Ranking antibody Fv mutants against a MoaD/ThiS family protein

The target is a MoaD/ThiS family protein from Thermoplasmata: MKIKFYGKLREMFGEELEIEDEIESIEELANFLMKKDARIKNLKEHLIFSRENKQISLKEKIVKGDEISVFLPPTGG

The starting Fv, with VH and VL each numbered sequentially, is: VH: QVQLQESGPGLVKPSQTLSLTCSFSGFSLDDVLVAVGWIRQPSGKGLEWLAHIISNDEKYYNPSLKSRLTISKDTSKNQVSLKITSVTAADTAVYFCARLDRKDSKFDSWGQGTLVTVSS VL: DIQMTQSTSSLSASVGDRVTITCRASQSVEKELNWYQQKPGKAVKLLIYWASDLASGVPSRFSGSGSGTDYTLTISSLQQEDFATYFCQQSDSLPFTFGQGTKLEIK

Folding the sequences together gives this model.
């Protein structure tokens, strides 16, 4: 799967990350990112995940070959 | 090609409600990755963000205007509207609508602006 | 609210000059900082986002830098079409706030 990062997330992970691991949900993806950078622990509930220009929830399933975008909205909204 | 255009009344009397419409093309507010917002500029002064609205109808307002603002959308018409109640001379400005790219929080396309004058 | 200050309201330069415009935030905005160009009678144009990323179609003579509270926009070789007012804007937190602008006048 491929993950695209925006804003300050690019400093943590670069512009994109290709993952071979068996990650089957957005929640598992968030946990994987937290293991790669501990700052995600305090950001996890504010992250927005999208696929094909649609916001997807933490409980959404991931299939092989998915491309997921991750970003942070501004504080206060 | 993304385009936005403001329309407004030109002249509004004090205490009345100012109504603005943004008509846009080249994108849709069905897309959760974008928003449409309003920014104003009094003559010879800086820019002030007023409000923006996203696809799920969540609305964000500048608190300095004390809830005088109402933003709304009509997704089928590709329009976003702003109302400002109880206007004064301080509301005289050029009003812009702009597309907000939510991924990077940037206003990446702007209308040309419309002047609104509040005068007796 | 985060206050954005552009200490210079107007500056003059010649074609070919290197020009630097500064912007200071009242608290760290962690590179959530955009630059815009405004010309009379024209739509506002995004130049730089994320402190240093060049927006699509913007000439490479424009660059941005900074971190924390202090940010700069640089034009490496000023052209006649660069006559404009330049605004910084923080996108770290709502309300979004802008600097008051720096008017660049070409001699």
């Amino acid at each position: 799967m491929k993950i695209k990062f925006y804003g300050k997330l690019r400093e943590m992970f670069g512009e994109e990350l290709e993952i071979e691991d068996e990650i089957e949900s957005i929640e598992e993806l968030a946990n994987f990112l937290m293991k790669k950078d501990a700052r995600i622990k305090n950001l996890k509930e504010h992250l927005i995940f999208s696929r094909e220009n649609k916001q997807i929830s933490l409980k959404e399933k991931i299939v092989k070959g998915d491309e997921i975008s991750v970003f942070l909205p501004p504080t206060g909204g | 090609q993304v385009q936005l255009q403001e329309s407004g009344p030109g002249l509004v009397k004090p205490s009345q409600t100012l109504s603005l419409t943004c008509s846009f093309s080249g994108f849709s507010l069905d897309d959760v990755l974008v928003a449409v917002g309003w920014i104003r500029q009094p003559s010879g002064k800086g820019l002030e963000w007023l409000a923006h609205i996203i696809s799920n109808d969540e609305k964000y307002y500048n608190p300095s205007l004390k809830s005088r603002l109402t933003i709304s959308k009509d997704t089928s018409k590709n329009q976003v509207s702003l109302k400002i109640t109880s206007v004064t001379a301080a509301d005289t400005a050029v009003y812009f609508c702009a597309r907000l790219d939510r991924k990077d929080s940037k206003f990446d396309s702007w209308g040309q602006g419309t002047l609104v004058t509040v005068s007796s | 609210d985060i206050q954005m200050t552009q200490s210079t309201s107007s500056l003059s330069a010649s074609v070919g000059d290197r020009v630097t415009i500064t912007c200071r935030a009242s608290q760290s905005v962690e590179k959530e900082l955009n630059w815009y160009q405004q010309k009379p009678g024209k739509a506002v144009k995004l130049l730089i986002y994320w402190a240093s990323d060049l927006a699509s179609g913007v000439p490479s003579r424009f660059s941005g830098s900074g971190s924390g509270t202090d940010y700069t926009l640089t034009i490496s070789s000023l052209q006649q079409e660069d006559f404009a007012t330049y605004f910084c804007q923080q996108s770290d937190s709502l309300p979004f706030t802008f600097g008051q602008g720096t008017k660049l006048e070409i001699k």

All structures and binding effects here are computed estimates that have not been tested by experiment.

1. The first mutant combines VH p.Asp31His, VH p.Lys103Ile and VL p.Ser93Asp. In the parent, VH Asp31 grazes target Asn53, VH Lys103 lies against target Tyr6 and Phe71, and VL Ser93 meets target Thr75. The mutant ranks far lower, so the starting design stays. Its complex cannot be modeled reliably, leaving no contacts to explain the drop.

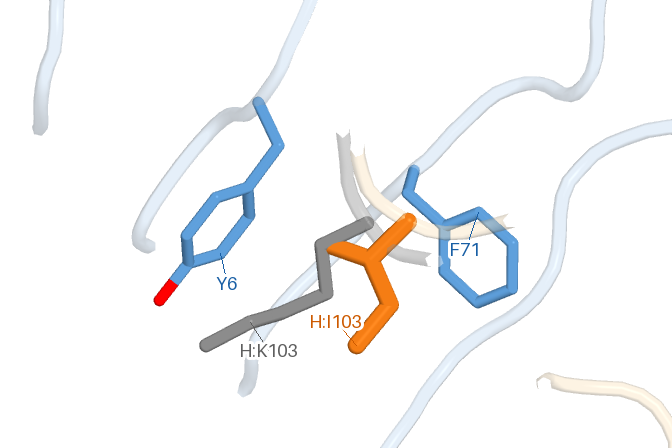
VH p.Lys103Ile beside target Tyr6 and Phe71, with the old side chain gray, the new one orange and target residues blue. These views use one predicted model apiece and draw its polar contacts as dashes; the text follows the consensus of the predictions, so the two can differ.

2. Next come VH p.Leu33Thr and p.Lys103Trp, with VL p.Glu30Gln and p.Leu94His. Both old VH residues touch target Phe71, VL Glu30 forms a salt bridge with target Lys8, and VL Leu94 lines the target's tail, Pro74 to Gly77. Predicted binding is much worse. VH Trp103 and VL His94 stay engaged, but VH Thr33 misses Phe71 and neutral VL Gln30 gives up the salt bridge. Either loss may contribute.

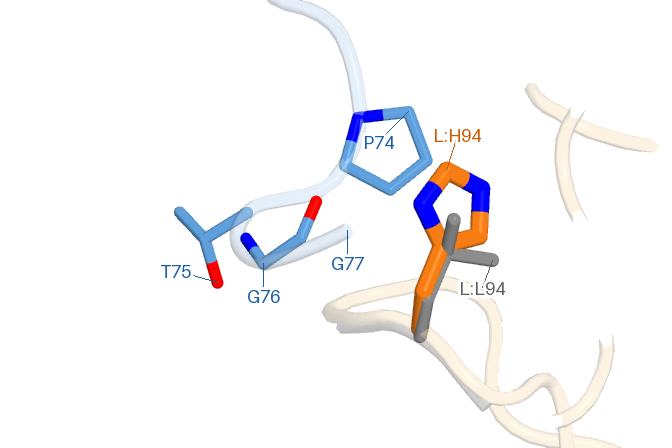
VL p.Leu94His with target Pro74, Thr75, Gly76 and Gly77.

3. VH p.Asp104Phe replaces a hydrogen bond partner of the target Gly7 backbone, while VL p.Ser93Leu and p.Leu94Ile alter two residues along the target's tail. The set is expected to reduce affinity. VH Phe104 rests on target Tyr6, Gly7 and Arg10 without that bond, tail packing thins, and VL Asp53 loses its salt bridge to Arg10. Added hydrophobic bulk seems a poor substitute for these contacts.

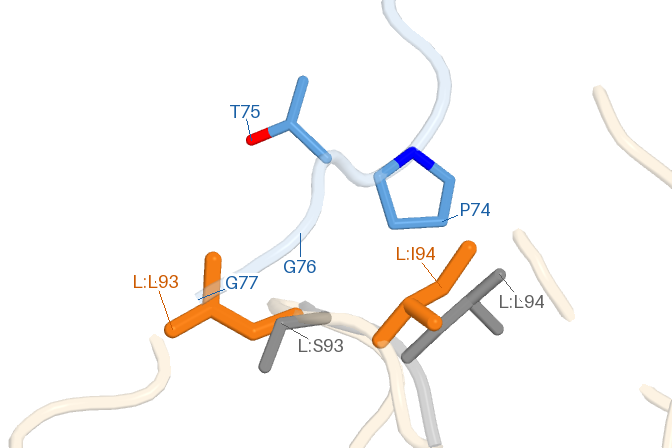
VL p.Leu94Ile and p.Ser93Leu along target Pro74 to Gly77.

4. VL p.Ser91Trp enlarges a residue that only brushes target Pro74. The ranking is essentially unchanged, and the parent is kept. The indole makes just glancing contact with target Gly7 and Pro74, while neighboring contacts to Thr75 and Gly77 disappear, so the extra size appears to buy little.

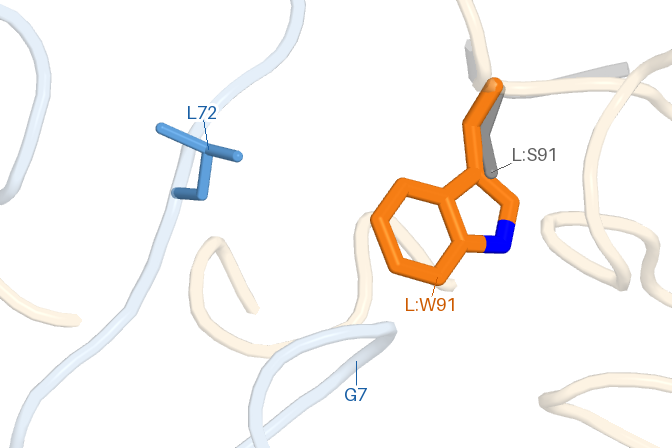
VL p.Ser91Trp near target Gly7 and Leu72.

5. This mutant carries VH p.Ser105Met, VL p.Glu32Met and VL p.Asp53Asn. The serine and glutamate scarcely reach target Pro74 and Lys8, respectively, and the aspartate pairs with target Arg10. It is predicted to bind better and becomes the parent. VH Met105 covers target Pro73 and Pro74, VL Met32 meets target Gly7, and VH Asp104 takes over the Arg10 salt bridge. Fuller packing may help, though no single mutation can be credited.

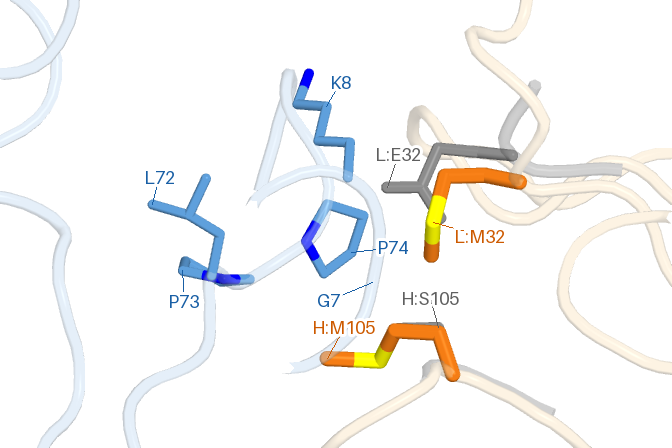
VH p.Ser105Met and VL p.Glu32Met with target Gly7, Lys8 and Leu72 to Pro74.

6. VH p.Val32His and p.Leu33Asp change residues lying on target Asn53 to Gln55 and Phe71. Alongside them, VL p.Lys31Arg and p.Trp50Gln change residues that between them contact target Gly7, Arg10 and Glu11. The result is about level with the parent, which stays. VH His32, VH Asp33 and VL Gln50 hydrogen bond to target Gln55, Ser50 and Arg10, respectively, and VL Arg31 preserves the Glu11 salt bridge. The new bonds may merely offset lost tryptophan packing.

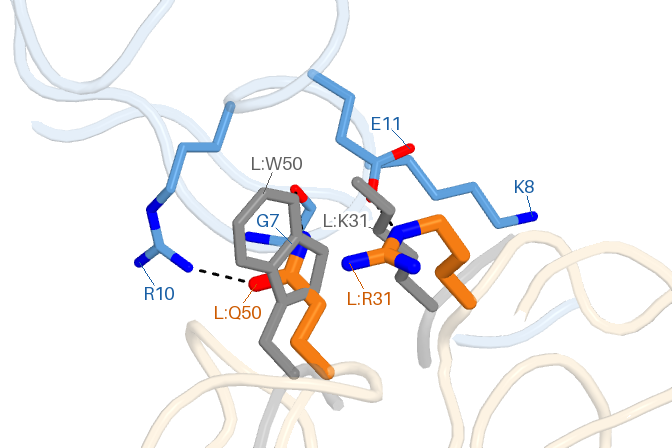
VL p.Trp50Gln and p.Lys31Arg facing target Gly7, Lys8, Arg10 and Glu11.

7. VH p.Asp104Met replaces an aspartate that touches target Tyr6, hydrogen bonds to the Gly7 backbone and pairs with Arg10. This mutation is expected to hurt. Methionine still lies on Tyr6 and Gly7 but makes neither polar interaction, suggesting that the carboxylate is what this site values.

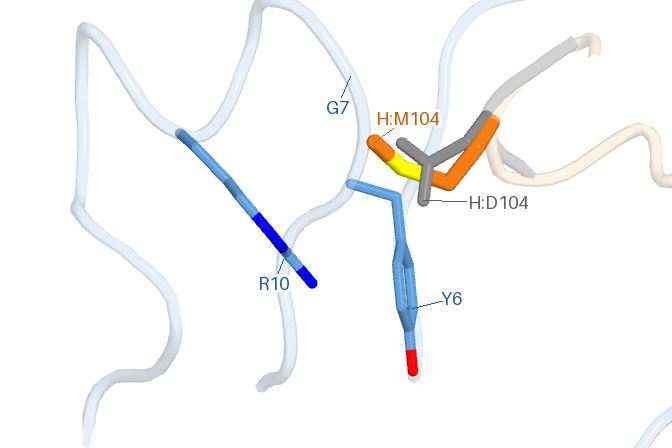
VH p.Asp104Met among target Tyr6, Gly7 and Arg10.

8. VH p.Leu33Tyr exchanges the leucine resting on target Asn53 and Phe71. The mutant ranks higher and is carried forward. Tyrosine keeps both contacts, reaches target Ser69 and hydrogen bonds to target Ser50, while VH Asp31 and Val32 gain bonds to Asn53. A ring with a hydroxyl probably suits this partly polar patch.

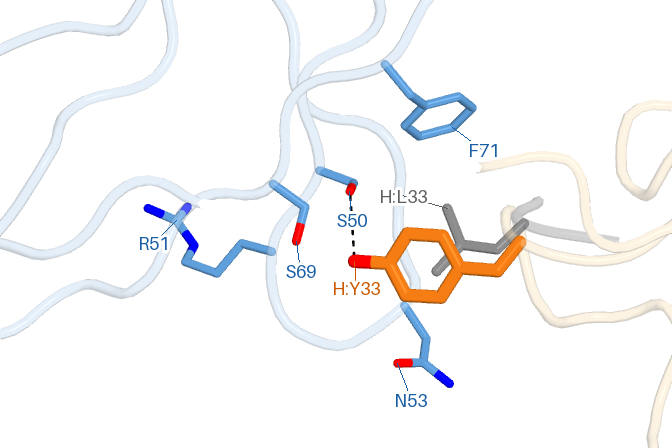
VH p.Leu33Tyr with target Ser50, Arg51, Asn53, Ser69 and Phe71.

9. VH p.Lys103Arg and p.Met105Lys join VL p.Asn53Asp. The old lysine sits on target Tyr6 and Phe71, the methionine covers target Pro73 and Pro74, and the asparagine skims target Arg10. Predicted binding hardly moves, so the parent remains. VH Arg103 and Lys105 keep that packing, and Lys105 bonds to the target Leu72 backbone. VL Asp53 regains Arg10 as VH Asp104 loses its hold on target Tyr6, Gly7 and Arg10, hinting that the two acids compete.

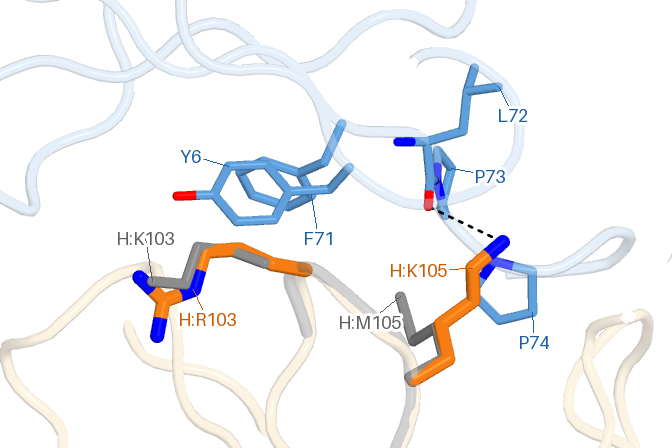
VH p.Met105Lys and p.Lys103Arg beside target Tyr6 and Phe71 to Pro74.

10. VH p.Met105Lys now appears alone, replacing the methionine on target Pro73 and Pro74. By the score it is far inferior. The lysine still touches both prolines but bonds to the backbone of Pro73 instead of Leu72, and some contacts with target Tyr6, Lys8 and Asn53 drop away. Burying a charge may be costly in this setting, although the contacts do not fully explain so large a fall.

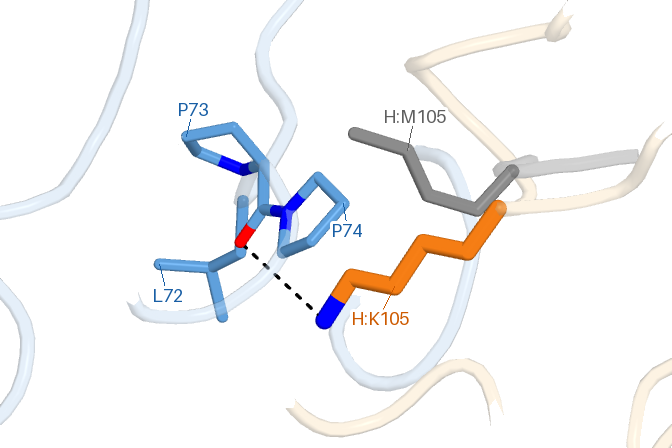
VH p.Met105Lys next to target Leu72, Pro73 and Pro74.

11. Here VH p.Tyr33Asn, p.Lys103Arg and p.Met105Lys accompany VL p.Met32Glu. On the target, the old residues contact the Ser50 patch, Tyr6 and Phe71, the two prolines, and Gly7, respectively. The combination is expected to enhance affinity and becomes the parent. VH Asn33 hydrogen bonds to target Ser50 and Asn53, VH Arg103 keeps both aromatic contacts, and VL Glu32 has no stable partner. VH Lys105 bonds to target Leu72, as it did previously beside Arg103, so the lysine's value may depend on that neighbor.

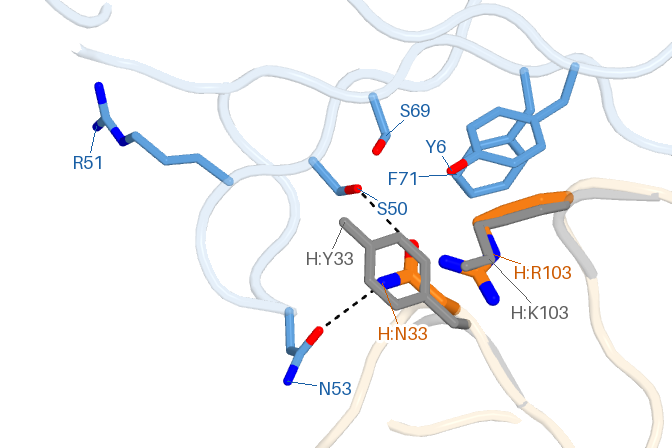
VH p.Tyr33Asn and p.Lys103Arg with target Tyr6, Ser50, Asn53 and Phe71.

12. VH p.Val32Leu, VL p.Asp92Ile and VL p.Phe96Leu alter residues touching target Asn53 to Gln55, Thr75 and Pro74, respectively. This mutant ranks lower. The backbone hydrogen bonds survive and VL Leu96 still meets Pro74, but VH Leu32 packs less on Asn53 and VH Arg102 leaves target Phe71. Aromatic rings stack well on proline, so losing the phenylalanine may also matter.

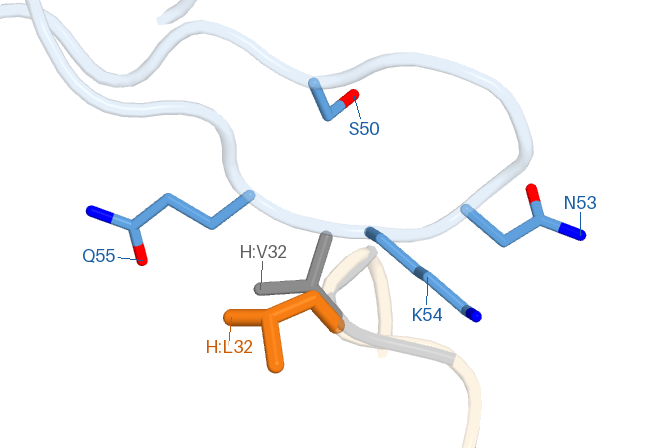
VH p.Val32Leu near target Ser50 and Asn53 to Gln55.

13. VH p.Arg102Lys swaps the arginine lying against target Phe71 for another positive residue. Binding is predicted to be worse. Lysine only grazes target Phe71 and Leu72. Since the charge is conserved, arginine's reach and flat guanidinium group are the likely advantages against the ring.

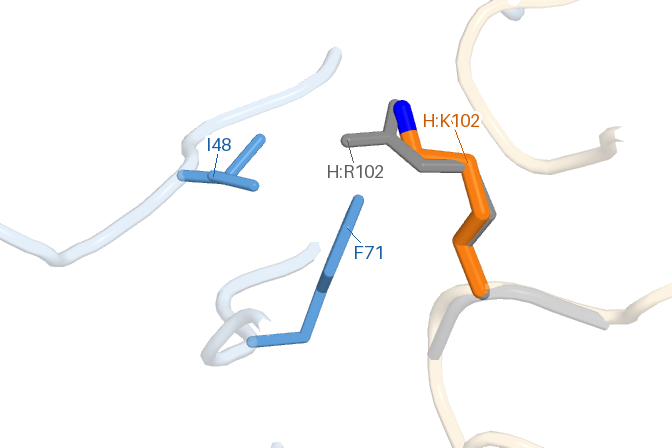
VH p.Arg102Lys with target Ile48 and Phe71.

14. VH p.Arg102Glu and p.Lys105Tyr come with VL p.Asp92Tyr and p.Ser93Lys. In the parent, the VH pair spans target Phe71 to Pro74, VL Asp92 bonds to the target Thr75 backbone, and VL Ser93 brushes the tail. The mutant falls far below the parent in rank. No trustworthy bound arrangement emerges, so the cause is uncertain, though removing the arginine is a reasonable suspect.

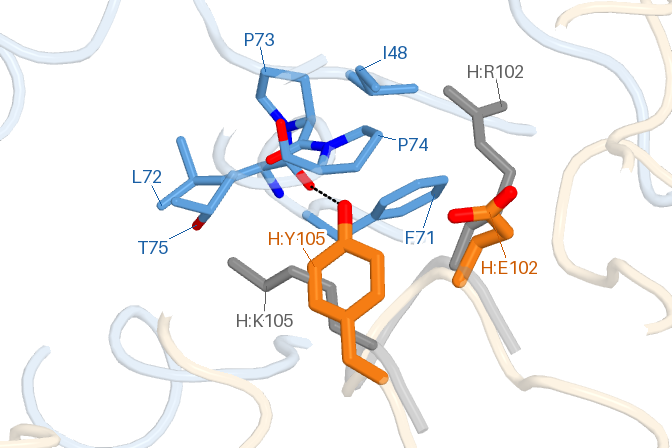
VH p.Lys105Tyr and p.Arg102Glu beside target Ile48 and Phe71 to Thr75.

15. The mutations are VH p.Val32Asn, VH p.Asn33Met and VL p.Glu30Trp. The valine lines target Asn53 to Gln55, the asparagine bonds to target Ser50 and Asn53, and the glutamate pairs with target Lys8. Together they are expected to reduce affinity. VH Met33 and VL Trp30 replace polar interactions with packing, and VH Arg102 shifts from target Phe71 to Gln55. These losses may outweigh new bonds, including one from VH Asn32 to the Gln55 backbone.

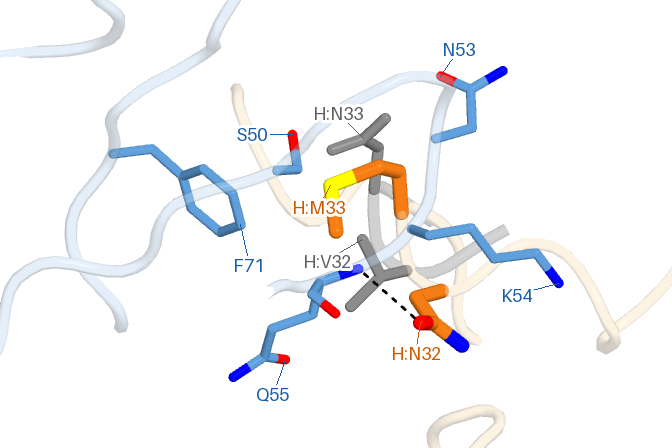
VH p.Val32Asn and p.Asn33Met with target Ser50, Asn53 to Gln55 and Phe71.

16. VL p.Asn53Tyr changes a residue in faint contact with target Arg10. The outcome is roughly a tie, and the parent is retained. Tyrosine lies along Arg10 and hydrogen bonds to it and to target Glu15. These added contacts bring no evident gain, perhaps because they only replace bonds to water.

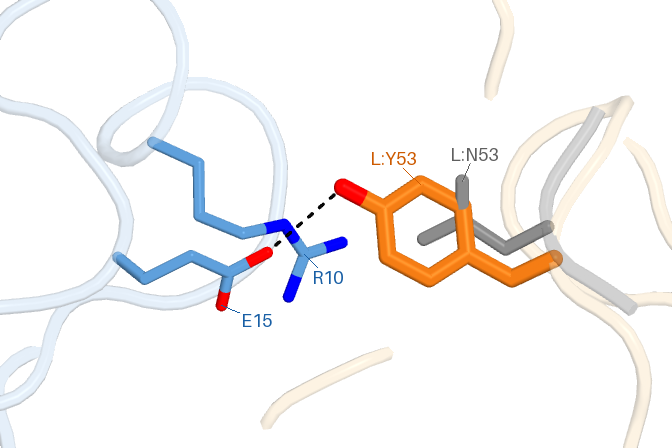
VL p.Asn53Tyr facing target Arg10 and Glu15.

17. VL p.Asp92Tyr, p.Ser93Asn and p.Phe96Asn all face the target's tail, where the aspartate bonds to Thr75, the serine makes light contact and the phenylalanine rests on Pro74. The mutant is inferior by the score. VL Tyr92 keeps the backbone bond and VL Asn93 stays peripheral, but VL Asn96 has no lasting contact. The uncovered proline is the likeliest cost.

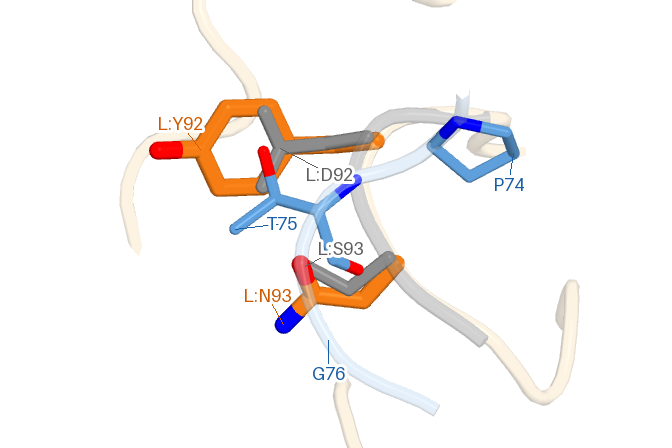
VL p.Asp92Tyr and p.Ser93Asn along target Pro74, Thr75 and Gly76.

18. VH p.Asp30Tyr and p.Val32Leu are combined with VL p.Phe96Gln. The aspartate skirts target Asn53 and Lys54, the valine lies on that same loop, and the phenylalanine covers target Pro74. This set is expected to hurt badly. VH Tyr30 adds almost no contact, VH Leu32 again packs less on Asn53, and VL Gln96 lets go of Pro74. Loosening both patches at once may explain the drop.

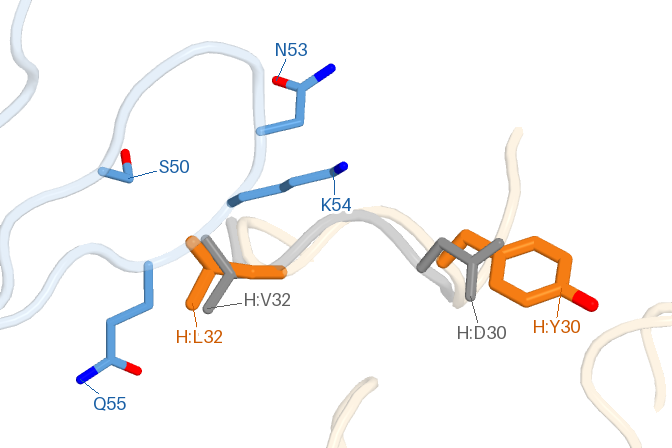
VH p.Val32Leu and p.Asp30Tyr near target Ser50 and Asn53 to Gln55.

The best design overall is mutant 11, which ranks far higher than the start. It carries VH p.Leu33Asn, p.Lys103Arg and p.Ser105Lys plus VL p.Asp53Asn, with VL position 32 back to glutamate.

Its sequence is: VH: QVQLQESGPGLVKPSQTLSLTCSFSGFSLDDVNVAVGWIRQPSGKGLEWLAHIISNDEKYYNPSLKSRLTISKDTSKNQVSLKITSVTAADTAVYFCARLDRRDKKFDSWGQGTLVTVSS VL: DIQMTQSTSSLSASVGDRVTITCRASQSVEKELNWYQQKPGKAVKLLIYWASNLASGVPSRFSGSGSGTDYTLTISSLQQEDFATYFCQQSDSLPFTFGQGTKLEIK

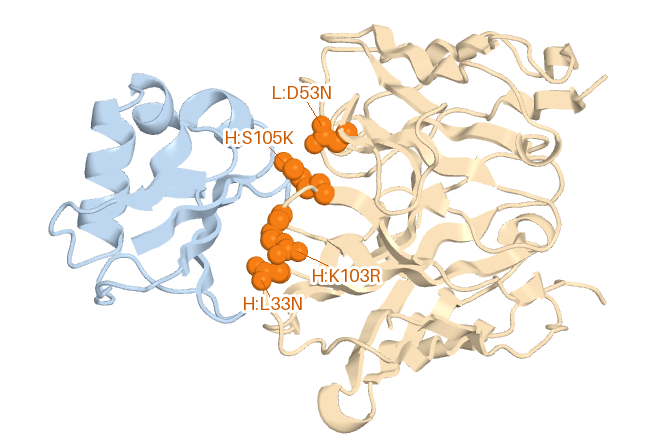
The final complex, with the target pale blue, the binder pale orange and side chains that differ from the start as orange spheres.

Against this target, the predictions favor an interface centered on VH 102 to 105. Single mutations support arginine at VH 102, against target Phe71, and aspartate at VH 104, engaging target Gly7 and Arg10. Lysine or arginine at VH 103 lies across target Tyr6 and Phe71. A long side chain at VH 105 covers target Pro73 and Pro74, but lysine holds up there only in combinations that include VH Arg103. At VH 33, the favored residues are tyrosine and asparagine, which both hydrogen bond to target Ser50.

Evidence elsewhere comes mostly from combined mutations and is less certain. It favors valine at VH 32, phenylalanine at VL 96 and leucine at VL 94 around target Pro74, backbone bonds from VL 92 and 94 to target Thr75, and complementary charges at VL 30 and 31 for target Lys8 and Glu11. The predictions discourage trading salt bridges for hydrophobic bulk or putting small polar residues at VL 96, and they show no reward for large aromatics at VL 53 or 91.